# Designing a minibinder against NIF3

The starting design was an 81-residue helical minibinder directed at bacterial NGG1p interacting factor NIF3.

Target sequence: MFKIEFYVPEQNYEPVTQALFSAGAGKIGVYDQCAWRTAGIGQFRPLDGSVPYIGESGRLECFSEVKVEVVCSEEFLSKACAALISAHPYEVPAYFVTEMLDTKDFGLGK

Starting binder sequence: MRAKLEGMSPDEQKAFLNELAKQAEAETDEAKRNDLLATYFMAAYAVKQSSSLSREEKAKILSKSKARVMRVLAGLSDDSN

Modelled complex:
Amino acid sequence: MFKIEFYVPEQNYEPVTQALFSAGAGKIGVYDQCAWRTAGIGQFRPLDGSVPYIGESGRLECFSEVKVEVVCSEEFLSKACAALISAHPYEVPAYFVTEMLDTKDFGLGK
Amino acid sequence: MRAKLEGMSPDEQKAFLNELAKQAEAETDEAKRNDLLATYFMAAYAVKQSSSLSREEKAKILSKSKARVMRVLAGLSDDSN
Repeated sequence: MFKIEFYVPEQNYEPVTQALFSAGAGKIGVYDQCAWRTAGIGQFRPLDGSVPYIGESGRLECFSEVKVEVVCSEEFLSKACAALISAHPYEVPAYFVTEMLDTKDFGLGK
Repeated sequence: MRAKLEGMSPDEQKAFLNELAKQAEAETDEAKRNDLLATYFMAAYAVKQSSSLSREEKAKILSKSKARVMRVLAGLSDDSN
């Protein structure tokens, strides 16, 4: 089981997350469309030679965004990442994929 | 999907993606719509990863169908739809 984490402007949260769900992400047992989000502030400074969509080269930019977490089984991981990248408003979105341990391996319920 | 798209001109790739987007927009069955959307995203990703297309050509191929698909997805998240 994997966790996909990505960052997106709040206005794009719902359609981008729906893209991941359509690709098979966000399923836990008998539940689907499972997601968690946290509001926060992102930052970056475009370097020389960049063509910035927001801000100016050499200037630190800060902006509101949401961090989104969605679970995904290995079967759907490639489709979910393709959906994320294709639907995301940024050409090169920040995202991470983490493998999660099975909680049954820790003796949590029998 | 990469092999299929590599056999198409940029104009044919644009038409293929627009047709998938239109089919997803018209589809009322959730499971069938999700299959169409997943196919669209795999094809759009393949265009984005192409080494033979310029950034401008990729945008020309993708922009219209992406706008349509994003409208479909926004409608799915609206409880009033």

In the model, binder helices 3 and 4 lay across two target helices and an adjoining loop. From helix 3, N34 and L37 rested on target S22, F41 on A19, A83 and S86, M42 on K79, and Y45 on A82 and I85, while K48 hydrogen-bonded to the I85 backbone. From helix 4, R55 formed a salt bridge with target E91, K66 bonded to the S86 and H88 backbone, and M70 and L73 covered P15, Q18, A19 and A87.

All structures and affinity changes here are computed predictions, with no measurements behind them. Replacements always refer to the binder, and each variant was compared with the parent sequence, the best design up to that point.

## 1. E30D, L37Q and R55Y

Together, these replacements were expected to reduce affinity. In helix 4, Y55 still lay against target E91 but could not supply the arginine's salt bridge. In helix 3, Q37 traded packing on target S22 for a hydrogen bond, and binder N34 also bonded to S22. Position 30 had no persistent contact in either form. The lost charge pair was a plausible cause, though it was not tested separately.

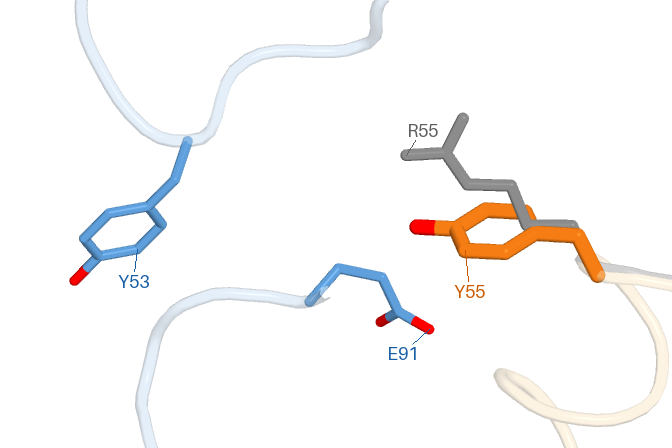
R55Y is shown near target Y53 and E91, with the old side chain gray, the new one orange and target residues blue. The close-ups each come from a single predicted structure, whose polar contacts are dashed; a bond that most other predictions lack is treated as absent in the text.

## 2. S80Q

Predicted affinity was essentially unchanged by S80Q, so the parent sequence stayed. The serine in helix 5 had no lasting contact, and the longer glutamine only grazed target Q18, apparently too little to matter.

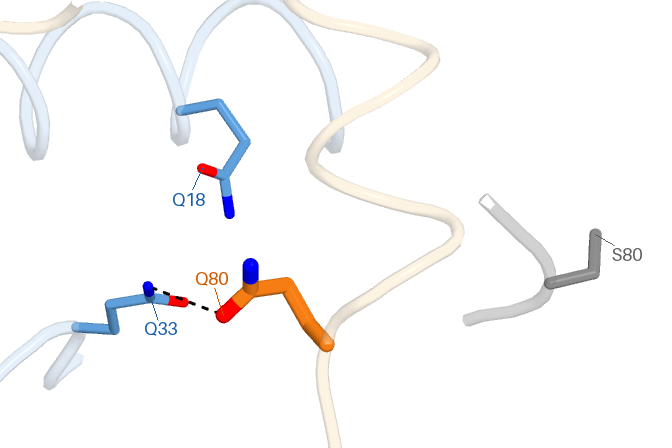
S80Q appears with target Q18 and Q33, the old binder overlaid on the new pose.

## 3. N34K, F41Y and Y45T

This helix 3 combination was expected to enhance affinity and became the parent sequence. Y41 kept its ring against target A19 and A83, reached A23 and A82, and gained a hydrogen bond to S22 while giving up the S86 contacts. The smaller T45 still packed on target A82 and I85, now bonding to the A82 backbone instead of S86. K34 only brushed S22.

Nearby, binder A38 met target K79, and K48 added packing on I85 and a bond to the H88 backbone. Binder L37 and M42 lost their packing, and K66 its bond to S86. The helix seemed to have settled differently, and no single replacement could take the credit.

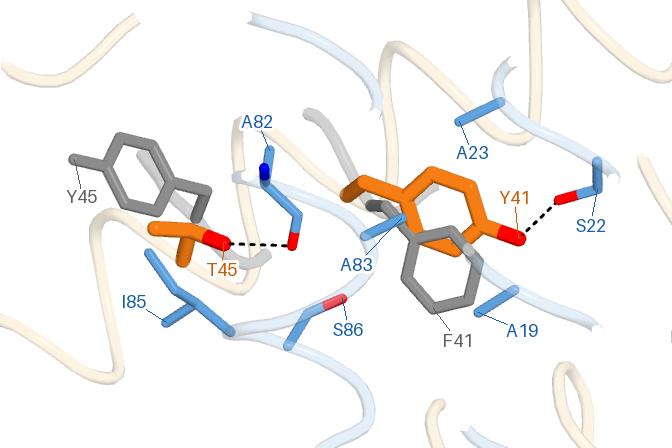
F41Y and Y45T are shown with target A19, S22, A23, A82, A83, I85 and S86.

## 4. K48M

K48M was expected to reduce affinity sharply. The parent's lysine in helix 3 packed on target I85 and E91 and hydrogen-bonded to the backbone of I85, H88 and Y90. Methionine has similar reach but no amino group to donate to backbone carbonyls. The variant had no reliable docked structure, which suggested that these bonds anchored the binder.

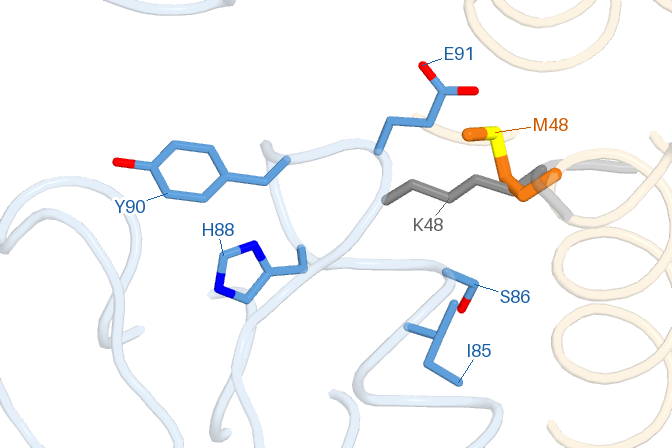
K48M is overlaid on the parent's pose near target I85, H88, Y90 and E91.

## 5. Y40W

An enhancement of affinity was expected from Y40W, which was carried forward. The tyrosine in helix 3 had made no consistent contact, whereas the broader indole packed on target S86. Binder K34 also settled onto target S22, and K66 regained its bond to the S86 backbone. The larger ring probably covered surface that tyrosine had left open.

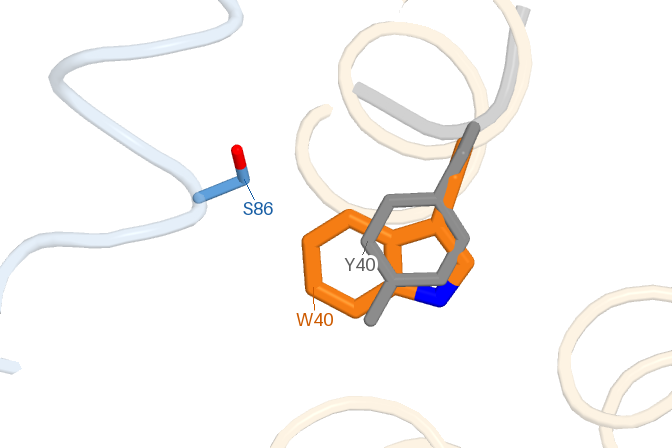
Y40W is shown beside target S86.

## 6. Q49E, R55K and L76D

These replacements were expected to reduce affinity greatly. R55 had packed on target V51 and paired with E91, but lysine, though still positive, hardly reached E91. Position 49 skimmed target I85 both before and after, and D76 lost the leucine's faint contact with Q18. Arginine's length and broad guanidinium group may have mattered, but the added acids could also have been unfavorable near an acidic site.

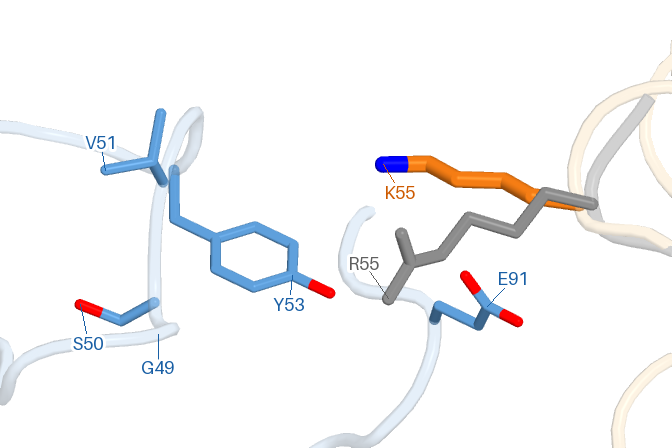
R55K is shown with target G49, S50, V51, Y53 and E91.

## 7. A38I, A74L and S80Q

Expected to enhance affinity, this variant became the parent sequence. In helix 3, A38 had scarcely reached target K79, while isoleucine packed on both K79 and A23. In helix 4, L74 reached target E14 and P15, where alanine had made no stable contact. Q80 had no regular partner and had been neutral alone, so the gain probably came from one or both larger hydrophobic side chains.

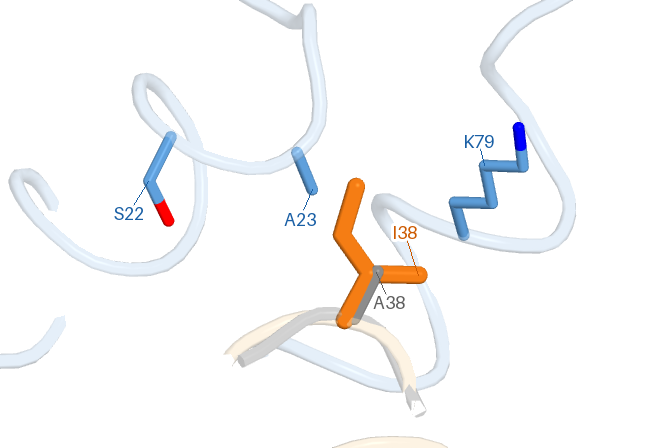
A38I is shown with target S22, A23 and K79.

## 8. K34Y

A large reduction in affinity was expected for K34Y. Lysine had rested on target S22, and with tyrosine the binder could not be placed with confidence. Since asparagine had also fitted here earlier, a bulky, rigid ring seemed a likelier problem than the loss of charge.

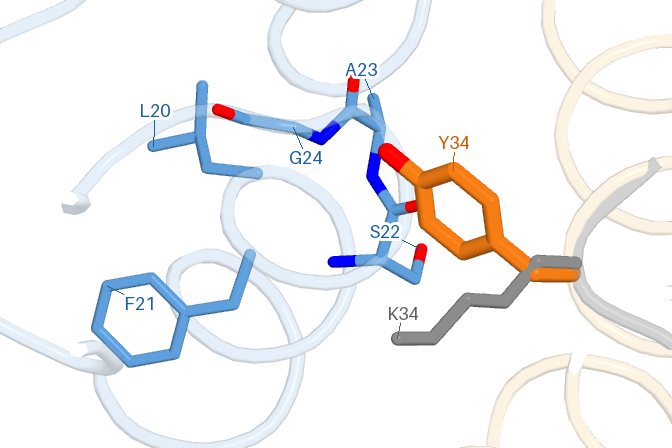
K34Y is overlaid on the parent's pose near target F21, S22 and A23.

## 9. Y41F

Y41F, which removed only a hydroxyl, was expected to reduce affinity severely. Y41 had sat among target A19, A23, A82 and A83 and hydrogen-bonded to S22. The variant gave no dependable complex, pointing to that bond as important. The starting design had docked with phenylalanine here, so the dependence probably arose with the other replacements.

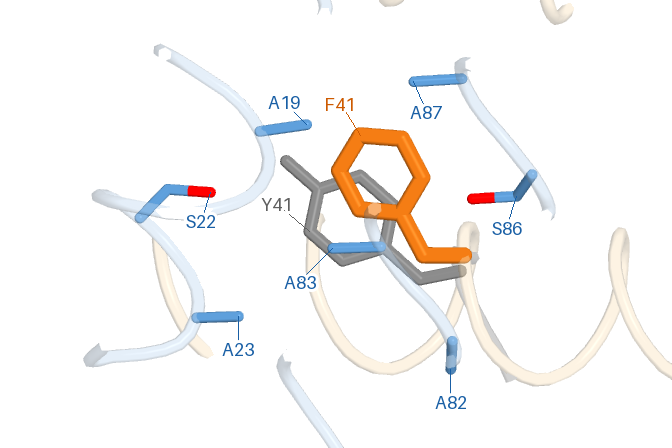
Y41F is overlaid on the parent's pose among target A19, S22, A23, A82 and A83.

## 10. W40F, T45M and L73Y

This set was expected to reduce affinity substantially, and its binding mode was uncertain. F40 offered a smaller ring to target S86, and M45 lacked the hydroxyl for bonding to the A82 backbone. Y73 put a large ring where leucine had fitted against target Q18 and A19. Any of these could have contributed.

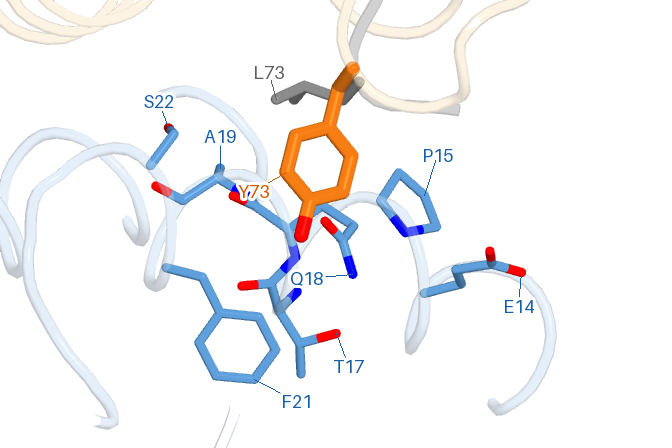
L73Y is overlaid on the parent's pose near target P15, Q18, A19 and S22.

## 11. M42I, K48G and L73T

Affinity was expected to be greatly reduced by this trio. Glycine removed the side chain that had bonded to the target's I85, H88 and Y90 backbone, and it tends to destabilize helices. Beta-branched residues replaced M42, which had packed on target A82, and L73. No convincing pose emerged; given K48M, losing the lysine may have been enough.

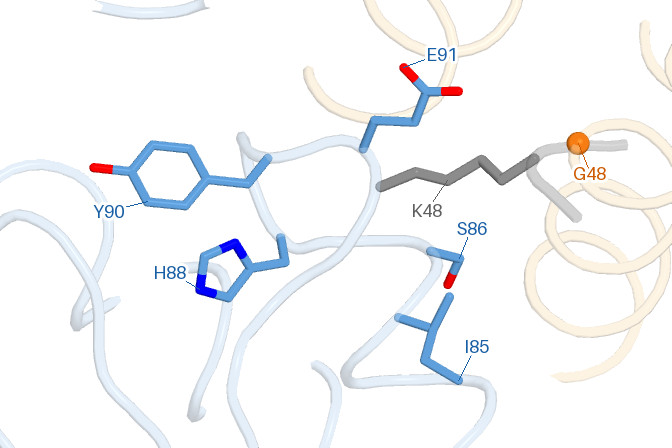
K48G is overlaid on the parent's pose near target I85, H88, Y90 and E91.

## 12. L37F, R55L and L73A

Here the expectation was a steep reduction in affinity. Leucine at 55 could not form the salt bridge to target E91, and alanine at 73 offered less surface to Q18 and A19. F37 added bulk where leucine had only skimmed S22. Without a trustworthy model of the complex, the contributions remained unclear.

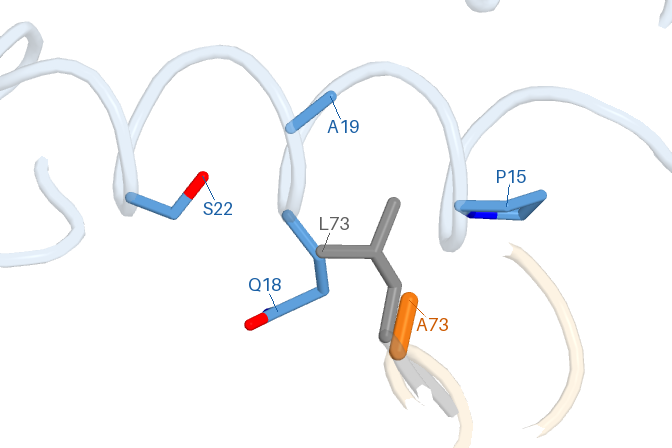
L73A is overlaid on the parent's pose near target P15, Q18, A19 and S22.

## 13. L37Q

L37Q alone was expected to leave affinity about the same and was not kept. Both side chains made only glancing contact with target S22. Binder K34 lost its packing there, while M42 gained target K79 and K66 bonded to the A87 backbone. This tolerance suggested that the first variant had suffered from its other replacements, although its parent sequence differed.

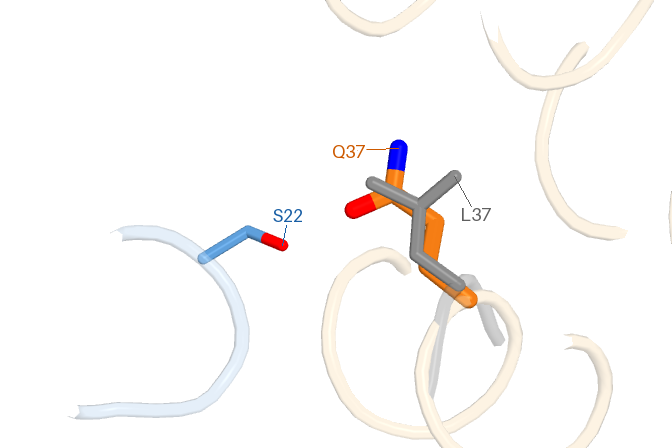
L37Q is shown beside target S22.

## 14. M70I

Although chemically conservative, M70I was expected to reduce affinity drastically. Methionine in helix 4 had packed on target A87, and the isoleucine variant found no well-defined placement. A shorter side chain, branched near the backbone, may have been unable to follow the methionine's path.

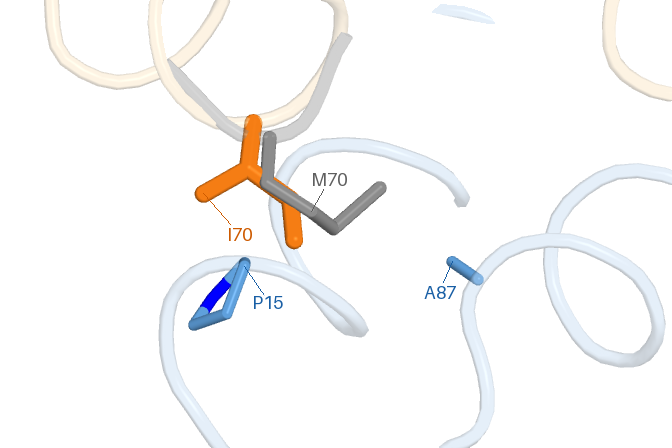
M70I is overlaid on the parent's pose near target P15 and A87.

## 15. I38K, R55N and L74M

A major reduction in affinity was expected from these replacements, and the docking was unreliable. K38 put a positive charge where isoleucine had packed on target A23 and K79, risking repulsion from the latter. N55 was too short and uncharged to reproduce the E91 salt bridge. M74 altered the side chain that had covered target E14 and P15, with an effect that could not be separated.

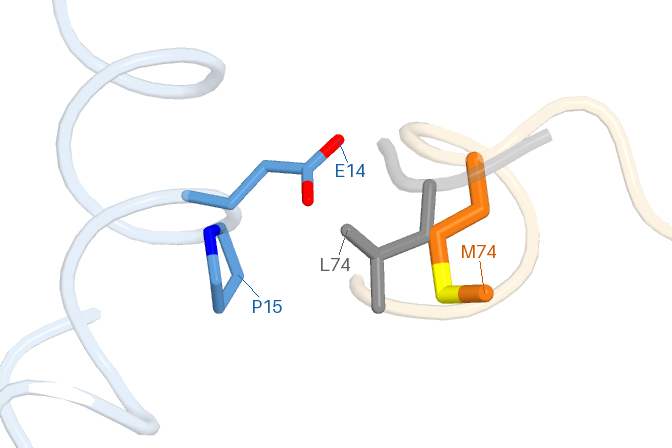
L74M is overlaid on the parent's pose near target E14 and P15.

## 16. K48Y, Q49N and K66I

This variant was expected to reduce affinity heavily. It removed both K48 and K66, the latter having bonded to the target's S86 and H88 backbone and packed on A87. Neither tyrosine nor isoleucine offers a flexible, charged donor, which probably explained the lack of a credible pose. Q49 had been only marginally in contact with target I85.

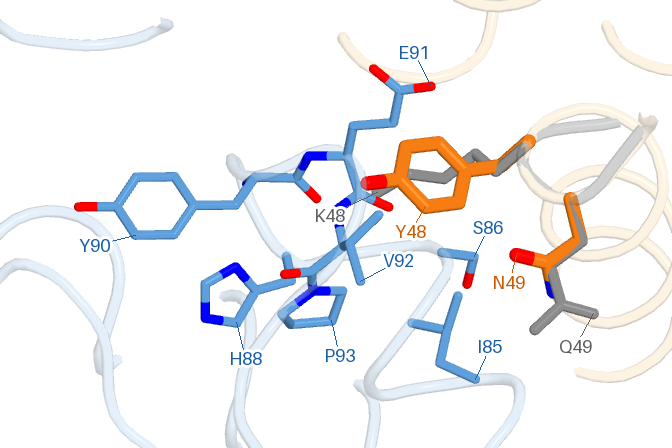
K48Y and Q49N are overlaid on the parent's pose near target I85, H88, Y90 and E91.

## 17. K34H, Y41L and T45E

These helix 3 replacements were expected to reduce affinity by a wide margin, and no pose was well supported. L41 lacked both the ring that had covered the target's alanines and the hydroxyl for S22. E45 brought a charge toward the nonpolar A82 and I85, and H34 brought a ring toward S22. The Y41F result suggested that position 41 alone could account for much of the loss.

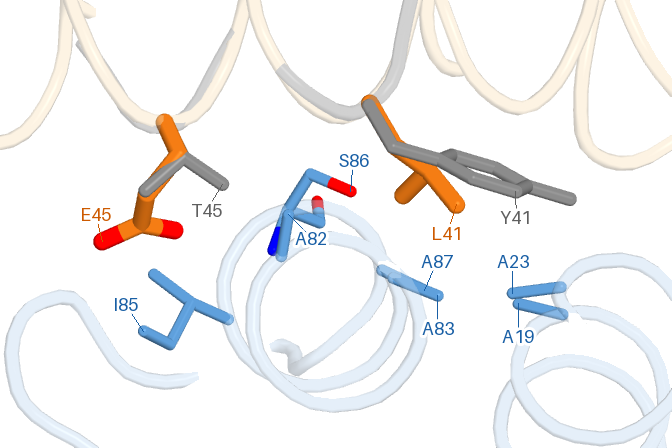
Y41L and T45E are overlaid on the parent's pose near target A19, A23, A82, A83 and I85.

## The final design and what NIF3 favors

The best design was variant 7, carrying N34K, A38I, Y40W, F41Y, Y45T, A74L and S80Q. Its interface was confidently modelled, and its predicted affinity was far better than that of the starting design.

Final binder sequence: MRAKLEGMSPDEQKAFLNELAKQAEAETDEAKRKDLLITWYMAATAVKQSSSLSREEKAKILSKSKARVMRVLLGLSDDQN

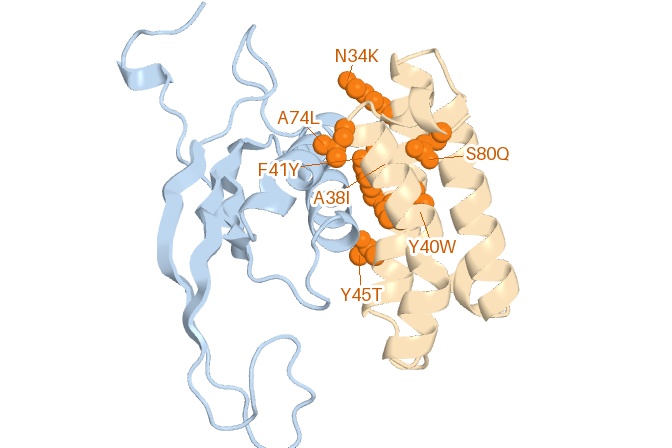
The final complex shows the target in pale blue and the binder in pale orange, with side chains that differ from the start as orange spheres.

On the target's helices, the predictions favored close packing with well-placed hydroxyls. Binder Y41 covered the alanine patch and bonded to target S22, while W40 covered S86 and M70 met A87. Support was less direct for T45 against target A82 and I85, I38 against A23 and K79, L73 against Q18 and A19, and L74 against E14 and P15, because these were only changed in combination.

At the target loop, the predictions favored long, positive side chains: binder K48 and K66 for the backbone between I85 and Y90, and R55 for E91, which K58 also paired with in the final model. Of these, only K48 was tested alone.

Binder positions 37 and 80 tolerated glutamine with no predicted gain. The predictions argued against removing the K48 amino group or the Y41 hydroxyl, putting tyrosine at 34 or isoleucine at 70, and, less certainly, replacing R55 or L73.